Side-chain changes in a minibinder against bacterial homocitrate synthase

The starting design is a 67-residue helical minibinder that sits against a mostly helical patch of bacterial homocitrate synthase.

Target sequence: MMLENKKVEILDTTLREGEQTPGVSFSINQKIKIAKLLDDTGVDFIELGHPIVSPDVYASIDQINQMELRSKKIVHSRLLKKDIQNVLELDVPWIGLFIGTSNLCLKNKYQINKPELLDLIERKIKYCKDKGLNVRFTAEDSSRTSIKFLMEIANLAQQAGADRFSFADTVGILTPKKTKELITQIKKELSIPIHIHCHNDFGLATANALAAIESGAQCIDTTVNGLGERCGLPPLAEIATIMTVLKNIKNNNWNLRFLKKISDYIDEITDVKNNNLRPITGDHAFTHKAGLHVKSILKNPRSYEPVSPKVFNRKRKVIVDKYSGKQNLEYQLDRLGIKLSKSKINDLLLSIKSKPSITNWTDEKIISTIKNID

Starting binder: MFAETGPGDTPFLRRARKAAIANYYDYAAHMKSSVKRQRLAEMYQEILDSPEALRAEGRAHLGPDDD

The predicted pose of the binder on its target:
Amino acid sequence: MMLENKKVEILDTTLREGEQTPGVSFSINQKIKIAKLLDDTGVDFIELGHPIVSPDVYASIDQINQMELRSKKIVHSRLLKKDIQNVLELDVPWIGLFIGTSNLCLKNKYQINKPELLDLIERKIKYCKDKGLNVRFTAEDSSRTSIKFLMEIANLAQQAGADRFSFADTVGILTPKKTKELITQIKKELSIPIHIHCHNDFGLATANALAAIESGAQCIDTTVNGLGERCGLPPLAEIATIMTVLKNIKNNNWNLRFLKKISDYIDEITDVKNNNLRPITGDHAFTHKAGLHVKSILKNPRSYEPVSPKVFNRKRKVIVDKYSGKQNLEYQLDRLGIKLSKSKINDLLLSIKSKPSITNWTDEKIISTIKNID
Amino acid sequence: MFAETGPGDTPFLRRARKAAIANYYDYAAHMKSSVKRQRLAEMYQEILDSPEALRAEGRAHLGPDDD
């Protein structure tokens, strides 16, 4: 099937999984702004939090649920009466029920057998549906659950009334090939949309999410800047861009123009700083240094830009250092509104190359050097 | 109604208690349902009844316990 006609959705979980990042705790006002920025970006679902966790989380969910958003609102919930009751009280339209399904979880976390797990899943999904909730059911630790048992769980969840089934690679151990194999098998049991929740413990989360979509999954869990437990989740900006630009999937409401804005806001309010080398949102994503590259870019940006920075409301940057040619300087001088003779441009270039330890000539250094040539 | 002092409060715990109570009223003012306000009050009462939980709440909102 051609992916370009496929409906792909994003569920962003910055407010829930992202807050599980060590050192991250958003204020209610910050959560409101994050929710607004996610809605402006056009994500299909926003996971608001896990309301049982603390009173500020409970209160933040209530305030965000009062906002008029286009994105669907969902909250995280264990298969426990008290968790479900909090969701009902908050009147959030979607409940994300979750439970661990691997032998490790059954033995160590719950001390129950498989028939007991299946009975619990069925009863709680039915209960939530009877109360009028939309239900996403997540099989936590799916990647370490036998495929035959996972297929049984998936079928049961759908028959009990689940609206969405989420496959979770909770410890980030899948490869793209294995993800494709597992999702293809689960797809046989389901007519409801499949969601994929990928952790990045081996650096494969984004690639595994893509493999899942190519194999029939329909929604991807993301966080802004890849926040989350340990090594986080697929970054929102990378997923949205891969689906739109590389896979040519246009059947969505995502506004790529806002991806840098929300990335910068998260970077501003947390101690978990975005990497300069991060695709799409990093400082270096549209930065060019080598003079030969800059010369080519000035003629046609497609020479060294796989996507225009304008897509993201960004501008390309040109670095000035010992690797520069006249083109680097001419670009910067034009941006600064400074006109120099050809002779003075050459003198400036020689001055820059004579100081090779300066690795990025700032506007102030360039201007100061120009004054000294006069 | 929340008690504004607890037995054995340190100066830090007294400040933490006052801040937690203030947070309750601030958050509750945005809630239109008495059920939600009651749930929030129950969550805060659990914090106020535990010196360990109250100290953690205070560190989160007031900074380090320097007392």

All structures and binding effects here are computed predictions, not experimental measurements.

The binder's second helix supplies much of the contact. L40, M43, Y44 and I47 gather around target P55, K36 pairs with target D62, and R39 lies against target Y58 while reaching target N86 and E89. From the first helix, Y27 rests on target I28, D56 and A59, and H30 on target Q63, with M31 following in the loop. Each mutant is built on, and compared with, the best design so far, which we call the reference.

M31Y/R39H is expected to weaken the complex greatly. In the reference, M31 fits against target Y58, A59 and D62, and R39 forms a salt bridge with target E89. Tyrosine may be too bulky, and histidine is shorter than arginine and mostly neutral, but the mutant cannot be placed reliably and either change could be responsible.

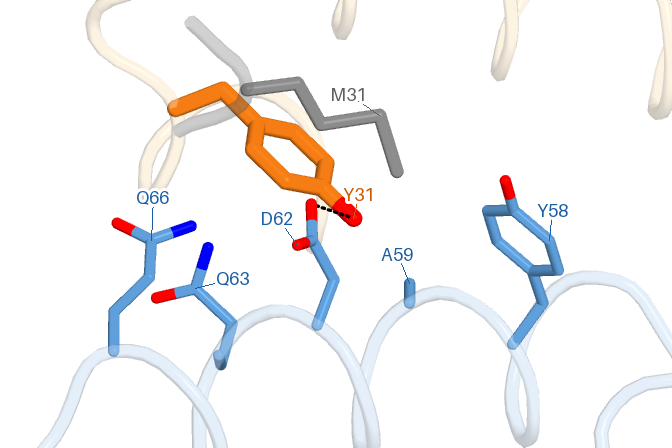
M31Y near target Y58, A59 and D62, with the old side chain gray, the new one orange and target residues blue. Here and below, any dashes link polar atoms that lie close in one sampled model; some don't hold up in repeat predictions, and the text doesn't count them.

The K32E/V35I mutant is predicted to keep about the same affinity. K32 only grazes target Q66, and glutamate finds no lasting partner, while isoleucine leans on target E89 as valine did. The starting design remains the reference.

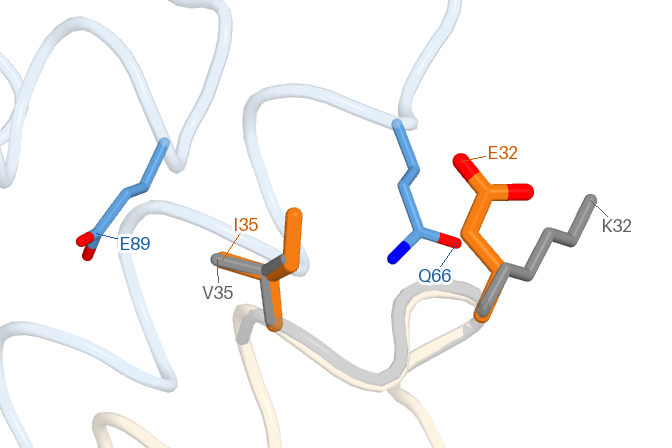
K32E and V35I with target Q66 and E89.

In silico, the affinity of E57W/A60R improves over the reference. Neither of these third-helix positions had a steady contact before. Now W57 hydrogen-bonds to target D56, and R60 forms a salt bridge with target E19. Binder N23, Y27 and Y44 also gain hydrogen bonds to target D56, although R39 loses its bond to target N86. Recruiting another helix and surrounding a carboxylate with donors plausibly explains the gain. Both changes are carried forward.

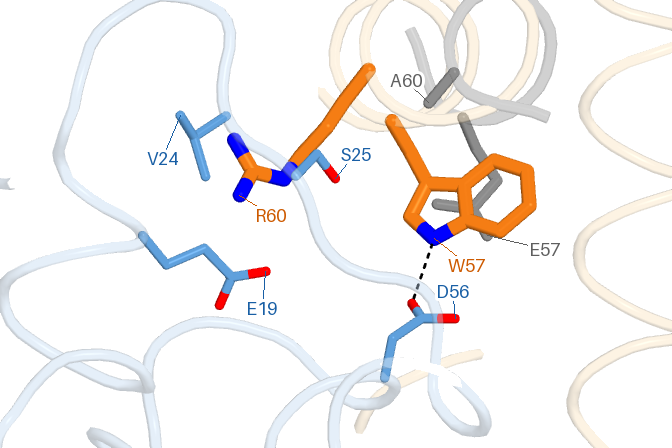
E57W and A60R with target E19, S25 and D56.

M43A/R60S: a much worse binder, by prediction. M43 spreads across target I52, S54, P55 and Y58, a surface alanine cannot cover, and serine cannot replace the salt bridge from R60 to target E19. No dependable binding mode emerges, and the two losses cannot be separated.

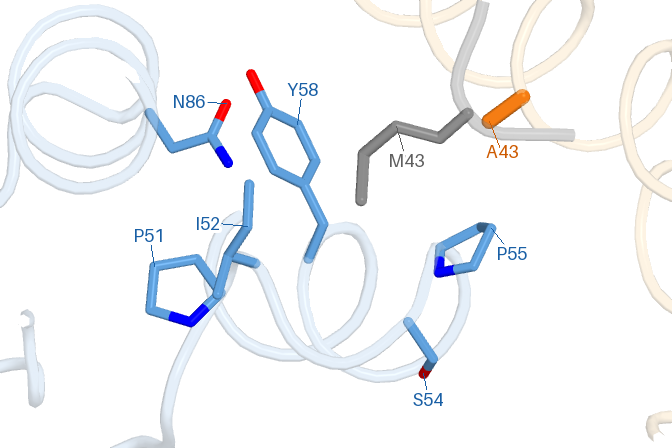
M43A among target I52, S54, P55 and Y58.

M43Q/I47V is expected to weaken the complex severely. Glutamine has roughly methionine's length but brings a polar amide to the patch around target P55 and Y58, while valine shortens a side chain touching that proline. The cost of burying the amide is a likely cause, though the mutant's placement is too uncertain to show it.

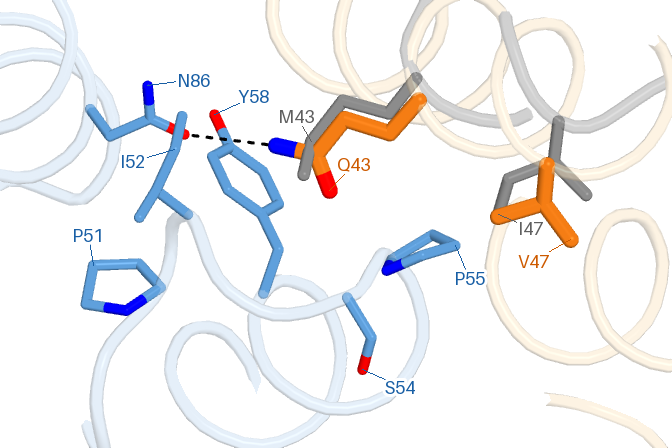
M43Q and I47V near target I52, P55 and Y58.

The K36R/I47V mutant gains predicted affinity and becomes the reference. Arginine keeps lysine's salt bridge to target D62, and also donates a hydrogen bond to the backbone of target E89 and lies against target L90. V47 still touches target P55, and binder L40 picks up target A59. The broader guanidinium group probably helps, though it is not tested alone. Since valine is tolerated here, M43Q looks like the main problem in the previous mutant.

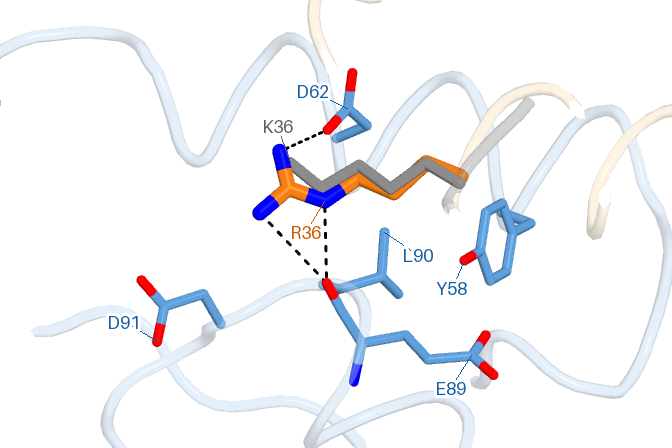
K36R with target D62, E89 and L90.

In silico, the affinity of N23Q/K32S falls far below the reference. Position 32 has no lasting contact either way. N23 hydrogen-bonds to target D56, whereas the longer glutamine merely brushes it, and binder Y27, Y44 and W57 lose their bonds to that aspartate too. An extra methylene seems to disturb the whole network.

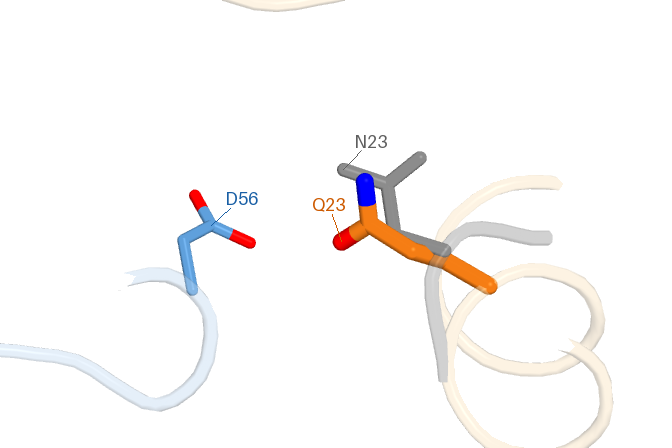
N23Q beside target D56.

Y27L/R36A: a far poorer binder in the model. Leucine keeps contact with target I28 and A59 but has no hydroxyl for target D56. Alanine gives up arginine's salt bridge and backbone hydrogen bond. Binder N23, H30 and M31 also lose contacts, and new links from H30 to target Q66 and R60 to target D56 apparently do not compensate.

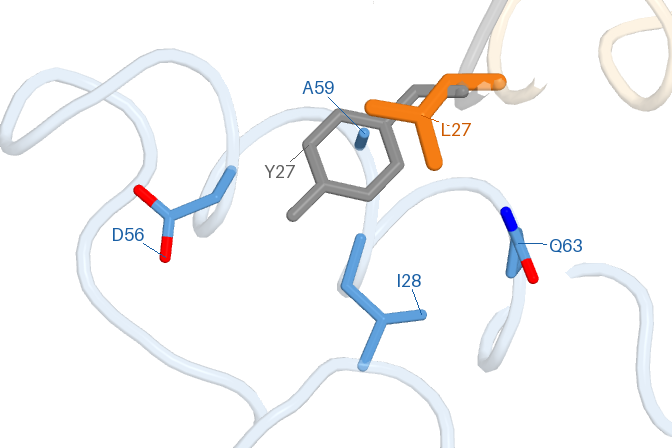
Y27L with target I28, D56 and A59.

K32G/Y44G is expected to weaken the complex. Position 32 stays out of contact, but G44 loses tyrosine's hydrogen bond to target D56 and most of its cover over target P55. Binder Y24 now meets that proline, while N23, L40 and W57 each lose a contact. Glycine may also destabilize the second helix.

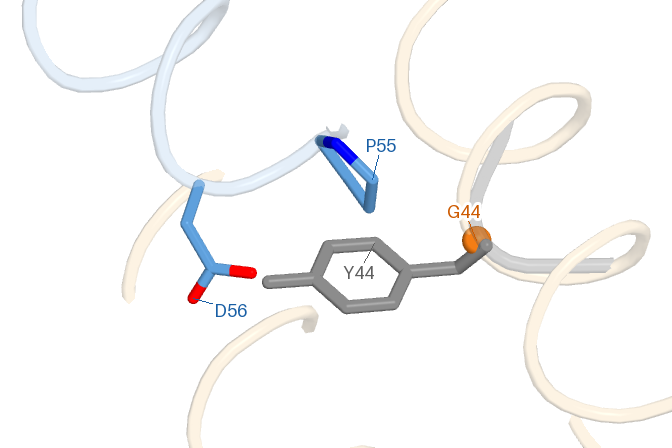
Y44G beside target P55 and D56.

The R39V/Y44R mutant loses much of its predicted affinity. Valine cannot reproduce the salt bridge from R39 to target E89, and arginine at 44, despite the nearby target D56, removes the ring covering target P55. These are chemical inferences, since the mutant has no well-defined position on the target.

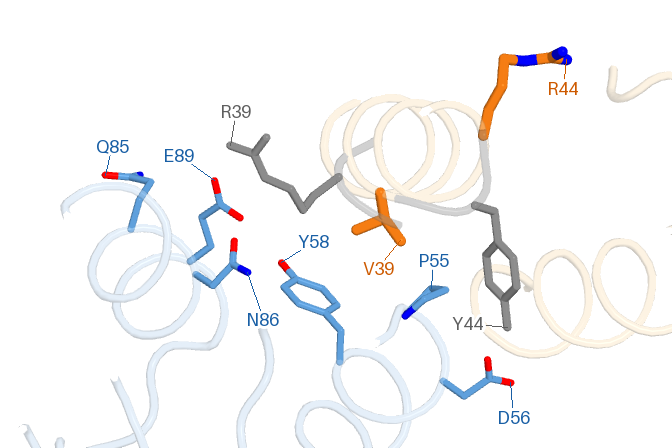
R39V and Y44R laid onto the reference pose, with target P55, D56, Y58 and E89.

In silico, the affinity of R36E/Y44W declines sharply relative to the reference. Glutamate would put a negative charge beside target D62 and E89, and tryptophan may crowd the space at target P55. Repulsion is a natural suspect, but there is no trustworthy complex to check it against.

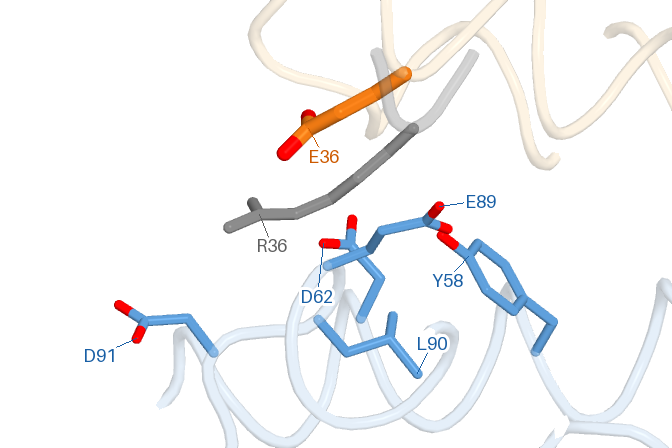
R36E laid onto the reference pose, near target D62, E89 and D91.

R36Y/Y44S: a much weaker binder, as modelled. Tyrosine lacks the charge that pairs R36 with target D62, and serine offers little surface to target P55. Again the binder finds no convincing placement, and both changes may contribute.

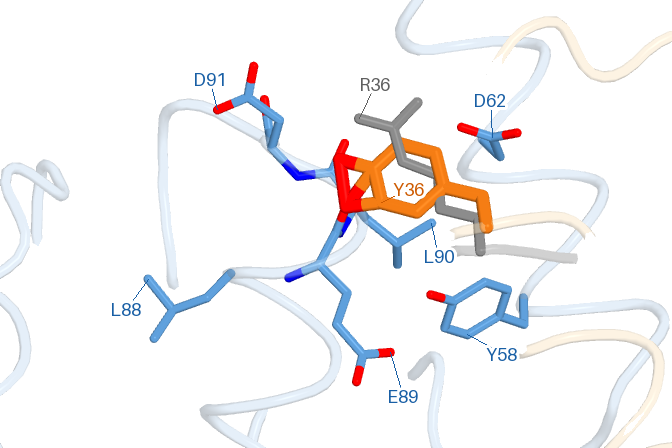
R36Y near target D62, E89 and L90.

Y27T/H30R is expected to weaken the complex greatly. Threonine retains only target A59, giving up tyrosine's contacts with target I28 and D56. R30 trades histidine's packing against target Q63 for a backbone hydrogen bond. Binder R60 gains a salt bridge to target D56, but M31 and W57 lose some packing. As with Y27L, losing the tyrosine is a plausible cause, though not an isolated one.

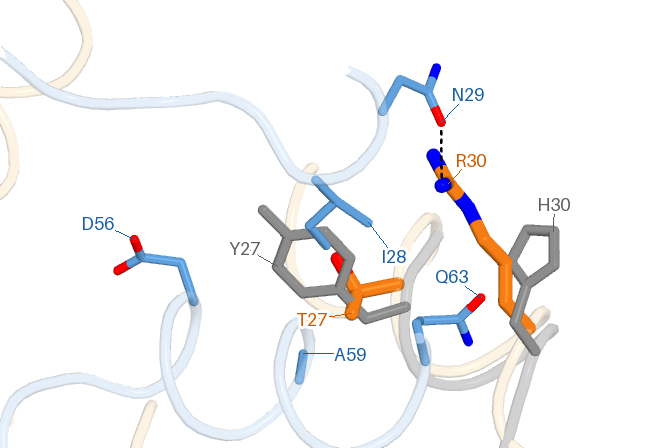
Y27T and H30R with target I28, D56, A59 and Q63.

The N23R/Y44F mutant gains affinity in the prediction and becomes the reference. R23 turns a hydrogen bond with target D56 into a salt bridge. F44 gives up its own bond to that aspartate but keeps the ring on target P55. Binder H61 adds a hydrogen bond to target D56, while L40 and W57 shed some packing. The hydroxyl at 44 thus appears dispensable, at least alongside R23.

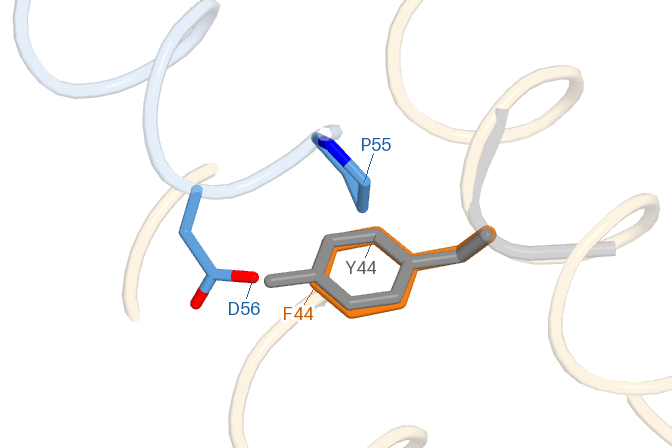
Y44F beside target P55 and D56.

In silico, the affinity of Y27W/F44V drops far below the reference. Tryptophan touches target I28, P55, D56 and A59, but tyrosine's hydrogen bond to the aspartate disappears, as does the salt bridge from binder R23. Valine still meets target P55, with a smaller side chain. The wider reach at 27 apparently cannot make up for the lost polar bonds and the missing ring at 44.

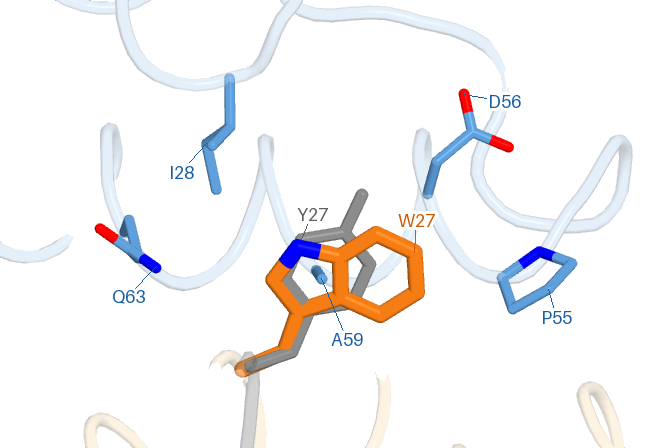
Y27W with target I28, P55, D56 and A59.

The best design is therefore N23R/K36R/Y44F/I47V/E57W/A60R. It is predicted to bind far better than the start, with a confidently modelled interface in which R60 also hydrogen-bonds to target S25.

Final binder: MFAETGPGDTPFLRRARKAAIARYYDYAAHMKSSVRRQRLAEMFQEVLDSPEALRAWGRRHLGPDDD

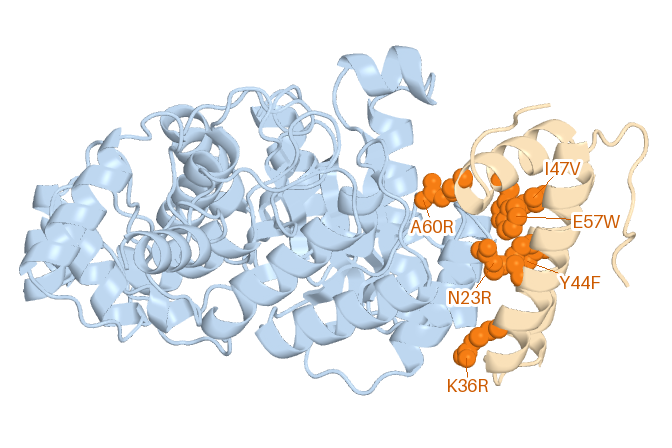
The final complex, with the target pale blue, the binder pale orange and side chains that differ from the start as orange spheres.

Against this target, the predictions favor a nonpolar center bordered by positive charges and hydrogen-bond donors. In the center, binder M31, L40, M43, F44 and V47 cover target P55, Y58 and A59, with methionine preferred at 43, a six-membered aromatic ring at 44, and either isoleucine or valine accepted at 47. Around it, arginines at 23, 36, 39 and 60 meet target D56, D62, E89 and E19 respectively, and binder Y27, W57 and H61 add hydrogen bonds to target D56. Because the changes came in pairs, these individual preferences are inferences. The predictions disfavor a small or polar residue at 43, losing the positive charge at 36 or 39, replacing Y27, removing the ring at 44, and changes that unravel the network around target D56.